# Side-chain swaps in a minibinder against a streptococcal HIRAN domain-containing protein

The target, a HIRAN domain-containing protein from Streptococcus (possibly one domain of it): MKEIYKTFTSVAGTEHRKKNAEKVYDLVSSNTTDMHTDKVRFELEPENKYDKYAIEIYIYDIFVGYVPRRGLRKLRSMLHSEKYICKLTADIDFFEDEPNFIVHFTFYEKQ

The starting design, a 66-residue minibinder: MEVIKLNLSEEELLEVRDAYRIAKKARRDELDSGDASEEDAAALRAGIDALKNLIGNVYFNMREQE

This is the structural model for those sequences.
Amino acid sequence: MKEIYKTFTSVAGTEHRKKNAEKVYDLVSSNTTDMHTDKVRFELEPENKYDKYAIEIYIYDIFVGYVPRRGLRKLRSMLHSEKYICKLTADIDFFEDEPNFIVHFTFYEKQ
Amino acid sequence: MEVIKLNLSEEELLEVRDAYRIAKKARRDELDSGDASEEDAAALRAGIDALKNLIGNVYFNMREQE
């Protein structure tokens, strides 16, 4: 498949679920040497009464937060589109109880 | 706006990450002191967000080379 677009974002809202972020940090630390994982997926929330366009991020099947609402219209549009396949990876940083989970998105056009 | 790409060794990446952590902590500490005006607090938060995006861009470019 041909790669057509790559981008990244930090996960929003990790501070509201710090215990989950700690679990992710421990799992990635135990299973990698470079704090990088491909155990990353997103979920759309079409039935979210507060924001039906919210995009959830899970690492090791643990909910860690969302794709930010601002400044990422192309990314958000492409994640909602059935024209693309998106592969996700993440770099995990957790310093002084402050997580920063950097998610990488690679899009391929469906054939 | 021009994008500059850097090739970093693993050791250089760790130094950049450590520098980012120090810069972010300084801003976080000033926010947590409670002495910042509303305007200054907003600038500090924006600076933290910019630092997170900067380190994200460094990791993103590093992984692109793999």

The site lay mostly on the target's strands, where hydrophobic F8, F95 and I102 sat among polar residues such as K6, S10, N100 and H104. The target also offered acidic D91, D93 and E98, with D34 and E96 in loops. The binder faced this surface with two helices. All structures here were computed rather than measured, so read every effect on binding as a prediction.

## Step 1: M62L

Leucine replaced M62, a residue on binder helix 2 that had no stable contact with the target. For the modelled complex, M62L was a strongly affinity-enhancing change, and it was carried forward.

L62 made no lasting contact either. Elsewhere, binder M1 and V3 settled against target F8, and binder K25 against target F95. Binder Y20 lost its hydrogen bond to target N100, K24 its packing with target E98, and K25 its salt bridge to target E96. Leucine may have adjusted how the helices sat, but the contacts did not directly explain the gain.

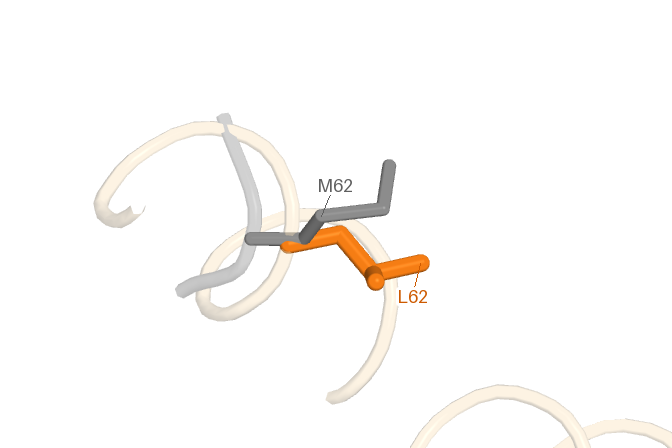
M62L, with the old side chain gray and the new one orange; target residues, blue in other close-ups, were too distant to draw. Throughout, dashed lines are the polar contacts of just the one model drawn; the text follows the consensus of the predictions, so the two can differ.

## Step 2: F60D

Binder F60, which lay against target K6, T7, F8 and H104, became aspartate. The predicted outcome for engagement of the target was a large loss, and F60 stayed.

The variant could not be placed reliably on the target. A short, charged side chain was probably a poor substitute for a broad ring covering this patch.

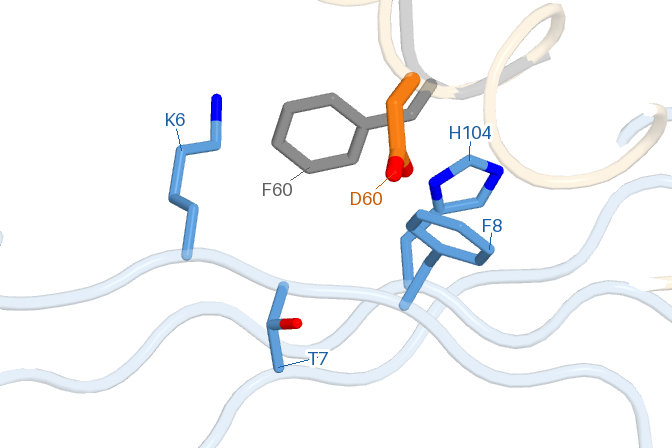
F60D overlaid on the earlier pose, with target K6, T7, F8 and H104.

## Step 3: V3L

V3, in the binder's opening loop, rested against target F8 and was swapped for leucine. Placed in the best design so far, V3L shifted predicted binding unfavorably and was dropped.

L3 had no persistent contact, and binder M1 also left target F8, although binder N53 now met that ring. The longer side chain may have unsettled the loop's fit.

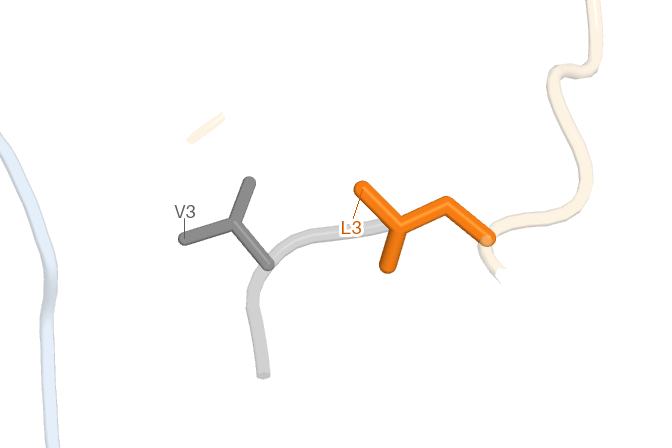
V3L, with the old binder overlaid on the new pose and no target residue near enough to draw.

## Step 4: G56L

Leucine replaced G56 on binder helix 2, where the glycine only grazed target F8 and I102. Following G56L, the binder was predicted to bind far more weakly, so glycine remained.

No dependable bound arrangement emerged. Glycine lets a helix approach another surface very closely, and leucine probably needed room that was not there.

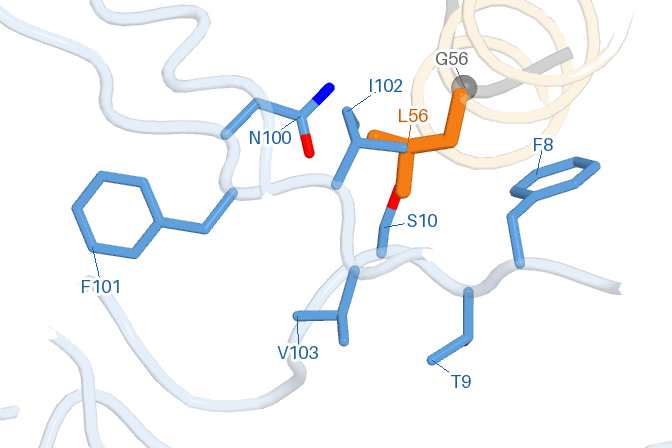
G56L overlaid on the earlier pose, near target residues including F8, S10, N100 and I102.

## Step 5: R21W

R21 on binder helix 1 formed a salt bridge with target D93 and leaned on target F95; this step made it tryptophan. In the computed complex, R21W was a sharply affinity-reducing change and was set aside.

The variant's position on the target was uncertain. Tryptophan can pack against phenylalanine but cannot pair charges with aspartate, so lost charge, added bulk or both may have mattered.

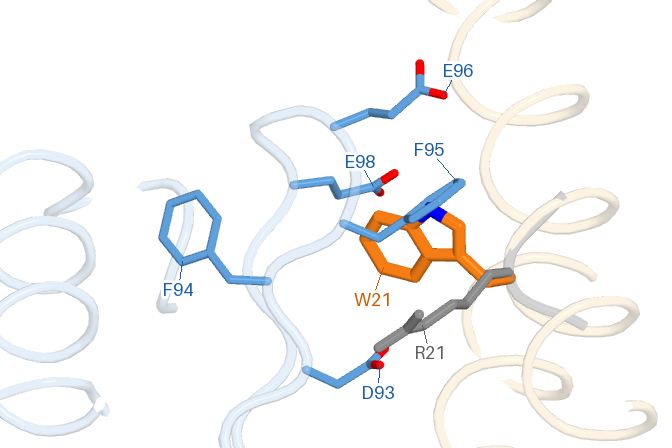
R21W overlaid on the earlier pose, near target residues including D93, F95 and E98.

## Step 6: R63Y

Tyrosine replaced binder R63, which had formed salt bridges with target D34 and D91 and both touched and hydrogen-bonded to target H36. The modelled result for target engagement was a large loss, and R63 was retained.

No trustworthy pose was available to inspect. A neutral ring presumably could not stand in for a flexible, positive side chain between acidic partners.

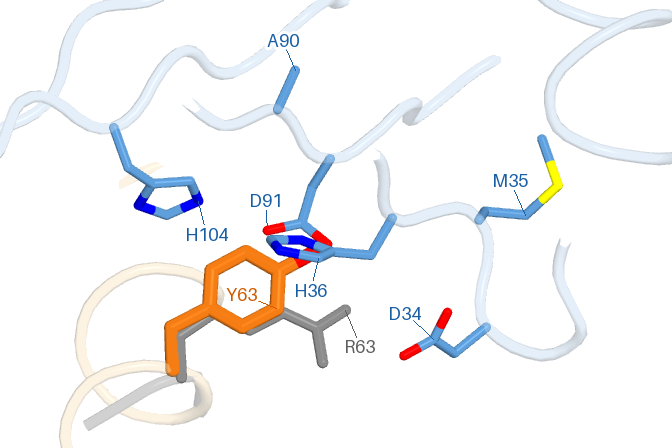
R63Y overlaid on the earlier pose, near target residues including D34, H36, D91 and H104.

## Step 7: I55T

Binder I55, which sat against target D93, became threonine. In the best design so far, I55T left predicted binding about where it was, and it was not adopted.

T55 only brushed target D93 and N100. Hydrogen bonds from the binder's K52 backbone to target S10 and from binder Y59 to target D93 disappeared. The contacts did not explain why this cost so little, but isoleucine's full bulk seemed dispensable.

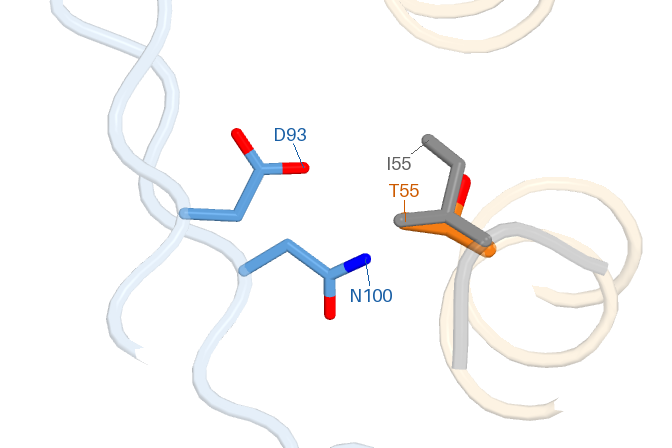
I55T beside target D93 and N100.

## Step 8: Y59L

Binder Y59 lay across target D91, D93 and I102 and hydrogen-bonded to D93; it was swapped for leucine. After Y59L, the binder was expected to bind much more weakly, so tyrosine stayed.

The new contacts could not be assigned with confidence. Leucine lacks both ring and hydroxyl, and since the hydrogen bond had vanished at little cost in step 7, the ring's packing may have mattered more.

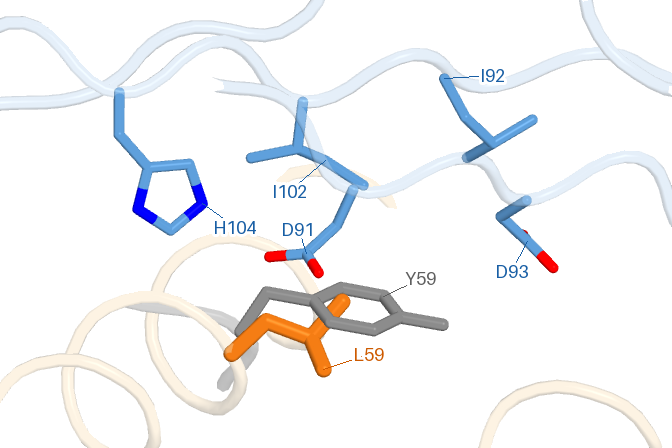
Y59L near target residues including D91, D93 and I102.

## Step 9: F60M

Methionine replaced binder F60 over target K6, T7, F8 and H104. For the binder in complex with the target, F60M was computed to reduce affinity greatly, and it was not kept.

No convincing placement was found. Because methionine is also nonpolar, the result suggested that this patch needed the ring's flat shape as well as its hydrophobicity.

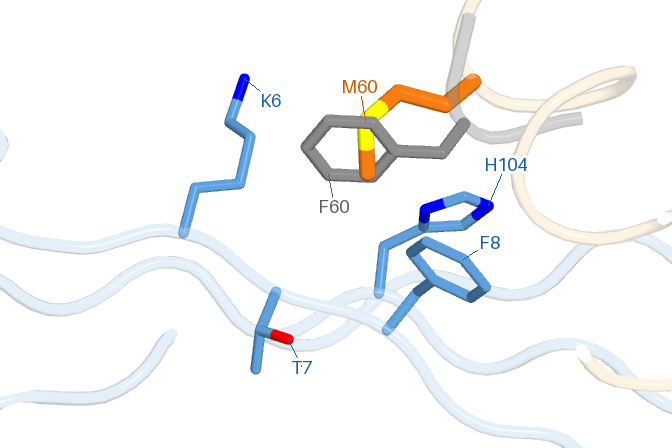
F60M beside target K6, T7, F8 and H104.

## Step 10: G56Y

Binder G56, in glancing contact with target F8 and I102, became tyrosine. The predicted effect on engagement was a heavy loss, and the swap was discarded.

The bound geometry was left in doubt. An aromatic ring might in principle stack with target F8, but, like leucine, it probably could not fit beneath the helix.

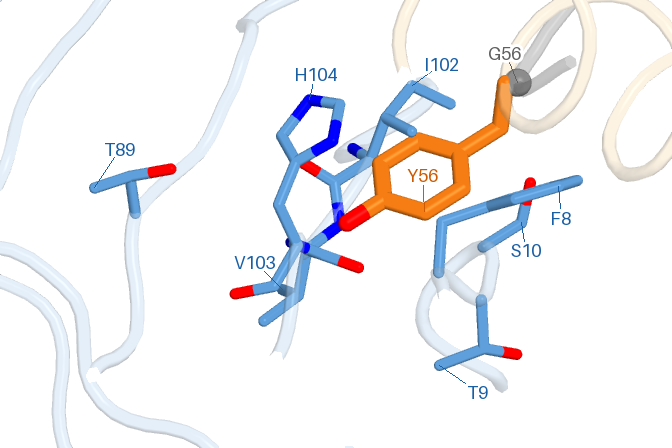
G56Y overlaid on the earlier pose, near target residues including F8, S10, I102 and H104.

## Step 11: N53D

Aspartate replaced N53 on binder helix 2, which had only skimmed target F8 and S10. Added to the best design so far, N53D shifted predicted binding favorably and was carried forward alongside M62L.

D53 formed a hydrogen bond with target S10. Aspartate is nearly the same size as asparagine but is a stronger hydrogen-bond acceptor, so it likely engaged the serine hydroxyl without crowding the interface.

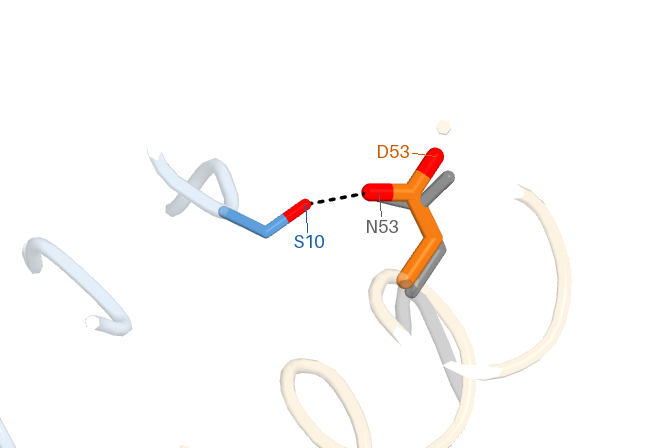
N53D beside target S10.

## Step 12: G56R

Binder G56, still just within reach of target F8 and I102, was swapped for arginine. Following G56R, the modelled binder bound far more weakly, and glycine was kept.

The complex had no well-defined arrangement. Aliphatic, aromatic and charged replacements had all fared alike, pointing to lack of space as the likely common cause.

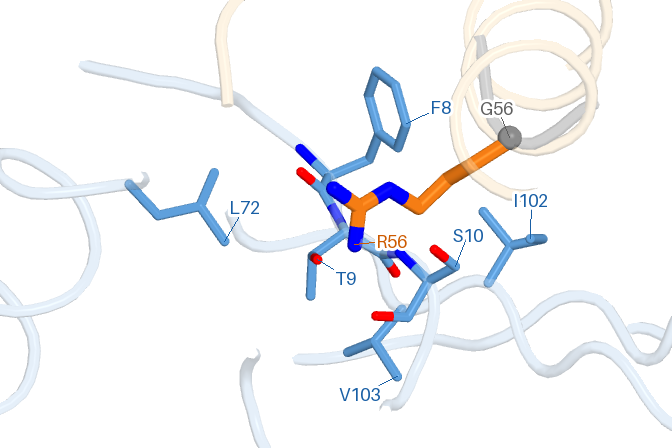
G56R overlaid on the earlier pose, near target residues including F8, S10, L72 and I102.

## Step 13: N57Y

Tyrosine replaced binder N57, which rested on target F8. In the predicted complex, N57Y was a strongly affinity-reducing change, so asparagine remained.

Y57 still lay against target F8, and binder V3 gained contact with target T7. These contacts did not account for the loss, a reminder that bringing aromatic rings together need not help.

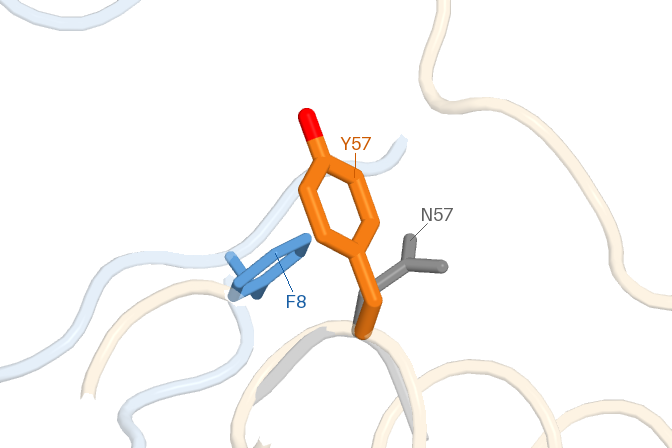
N57Y beside target F8.

## Step 14: E64K

Binder E64, which formed a salt bridge with target K6, became lysine. The computed outcome for engagement was a large loss, and E64 stayed.

K64 found no regular partner, the binder shifted on the target, and binder Y59 lost its packing against target I102. Reversing the charge probably turned attraction to target K6 into repulsion.

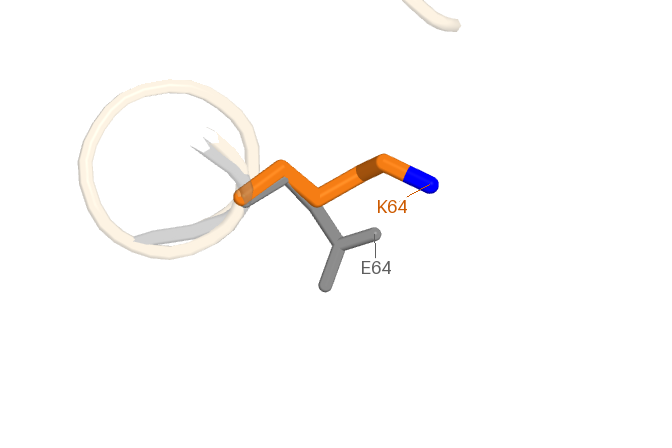
E64K, with the old binder overlaid on the new pose and no target residue near enough to draw.

## Step 15: I55K

Lysine replaced binder I55 where it touched target D93. Introduced into the best design so far, I55K shifted predicted binding very unfavorably and was dropped.

K55 kept the packing and added a salt bridge to target D93, while the binder's M1 backbone gained hydrogen bonds to target T7 and F8. However, binder K52 lost its hydrogen bonds to target V11 and N100, and binder D53 lost its bond to target S10. Since the smaller threonine had been tolerated, accommodating a long, charged side chain may have disturbed these neighbors.

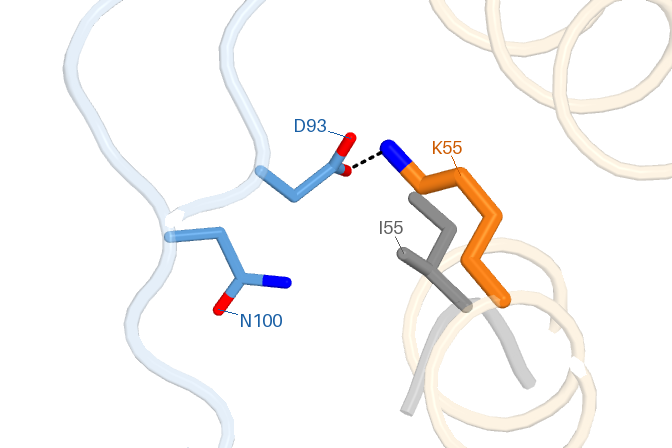
I55K beside target D93 and N100.

## Step 16: F60M

Binder F60, still covering target K6, T7, F8 and H104, was again swapped for methionine, now with D53 present. After the swap, the binder was predicted to bind far more weakly, and phenylalanine was retained.

This time the contacts could be read: M60 reached target K6, F8 and H104 but not T7, which gained a hydrogen bond from the binder's M1 backbone. A flexible chain apparently covered the patch less well than the ring.

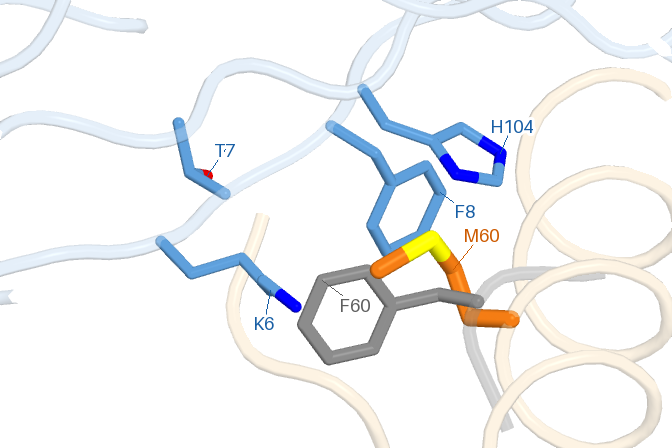
F60M with target K6, T7, F8 and H104.

## Step 17: Q65M

Methionine replaced Q65, which sat near the end of binder helix 2 without a consistent target contact. For the modelled complex, Q65M was roughly affinity-neutral and was not adopted.

M65 likewise made no sustained contact, which probably explained why the swap mattered so little.

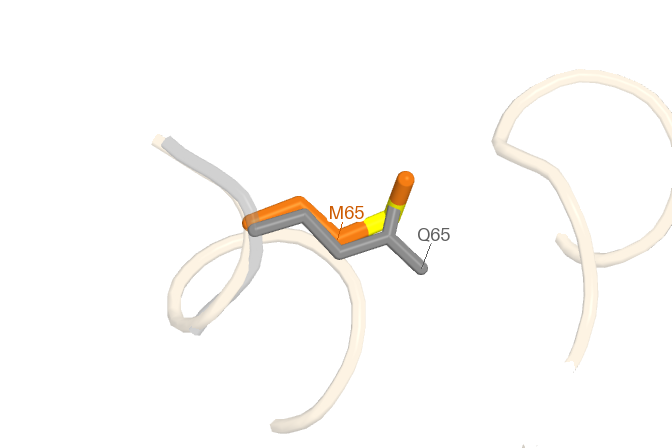
Q65M, with no target residue near enough to draw.

## The best design and what the target favored

The best design overall carried M62L and N53D, and its predicted binding was far better than that of the start, with a confidently modelled interface.

Its sequence: MEVIKLNLSEEELLEVRDAYRIAKKARRDELDSGDASEEDAAALRAGIDALKDLIGNVYFNLREQE

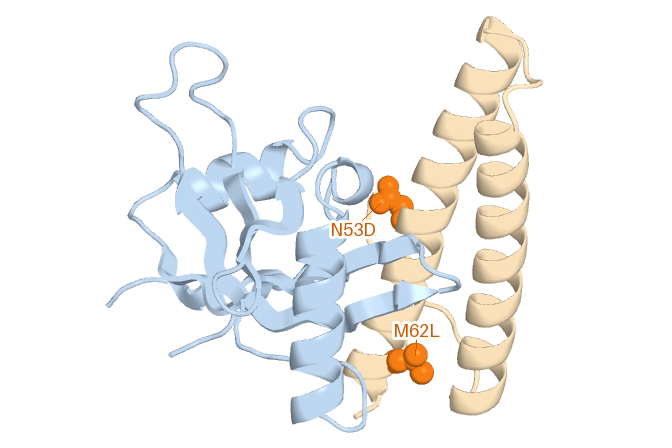
The whole final complex, with the target pale blue, the binder pale orange, and the changed side chains, D53 and L62, as orange spheres.

The predictions favored a closely fitting helix 2. That meant phenylalanine at binder position 60 over target K6, T7, F8 and H104, tyrosine at 59 against target D91, D93 and I102, and glycine at 56, where space appeared tight. Binder M1, V3 and N57 also gathered around target F8. Leucine was preferred to methionine at 62, apparently for indirect reasons.

They also favored matched polar partners: binder R21 with target D93, binder R63 with target D34 and D91, binder E64 with target K6, and binder D53 with target S10. Binder K24, K25 and R28 met the target's acidic E96 and E98, and binder K52 hydrogen-bonded to target V11 and N100, although these binder positions were never varied.

On the binder, the predictions argued against bulk at 56, larger residues such as leucine at 3 or tyrosine at 57, removing the rings at 59 or 60, trading R21 or R63 for aromatics, and lysine at 55 or 64. Threonine at 55 and methionine at 65 were tolerated without predicted benefit.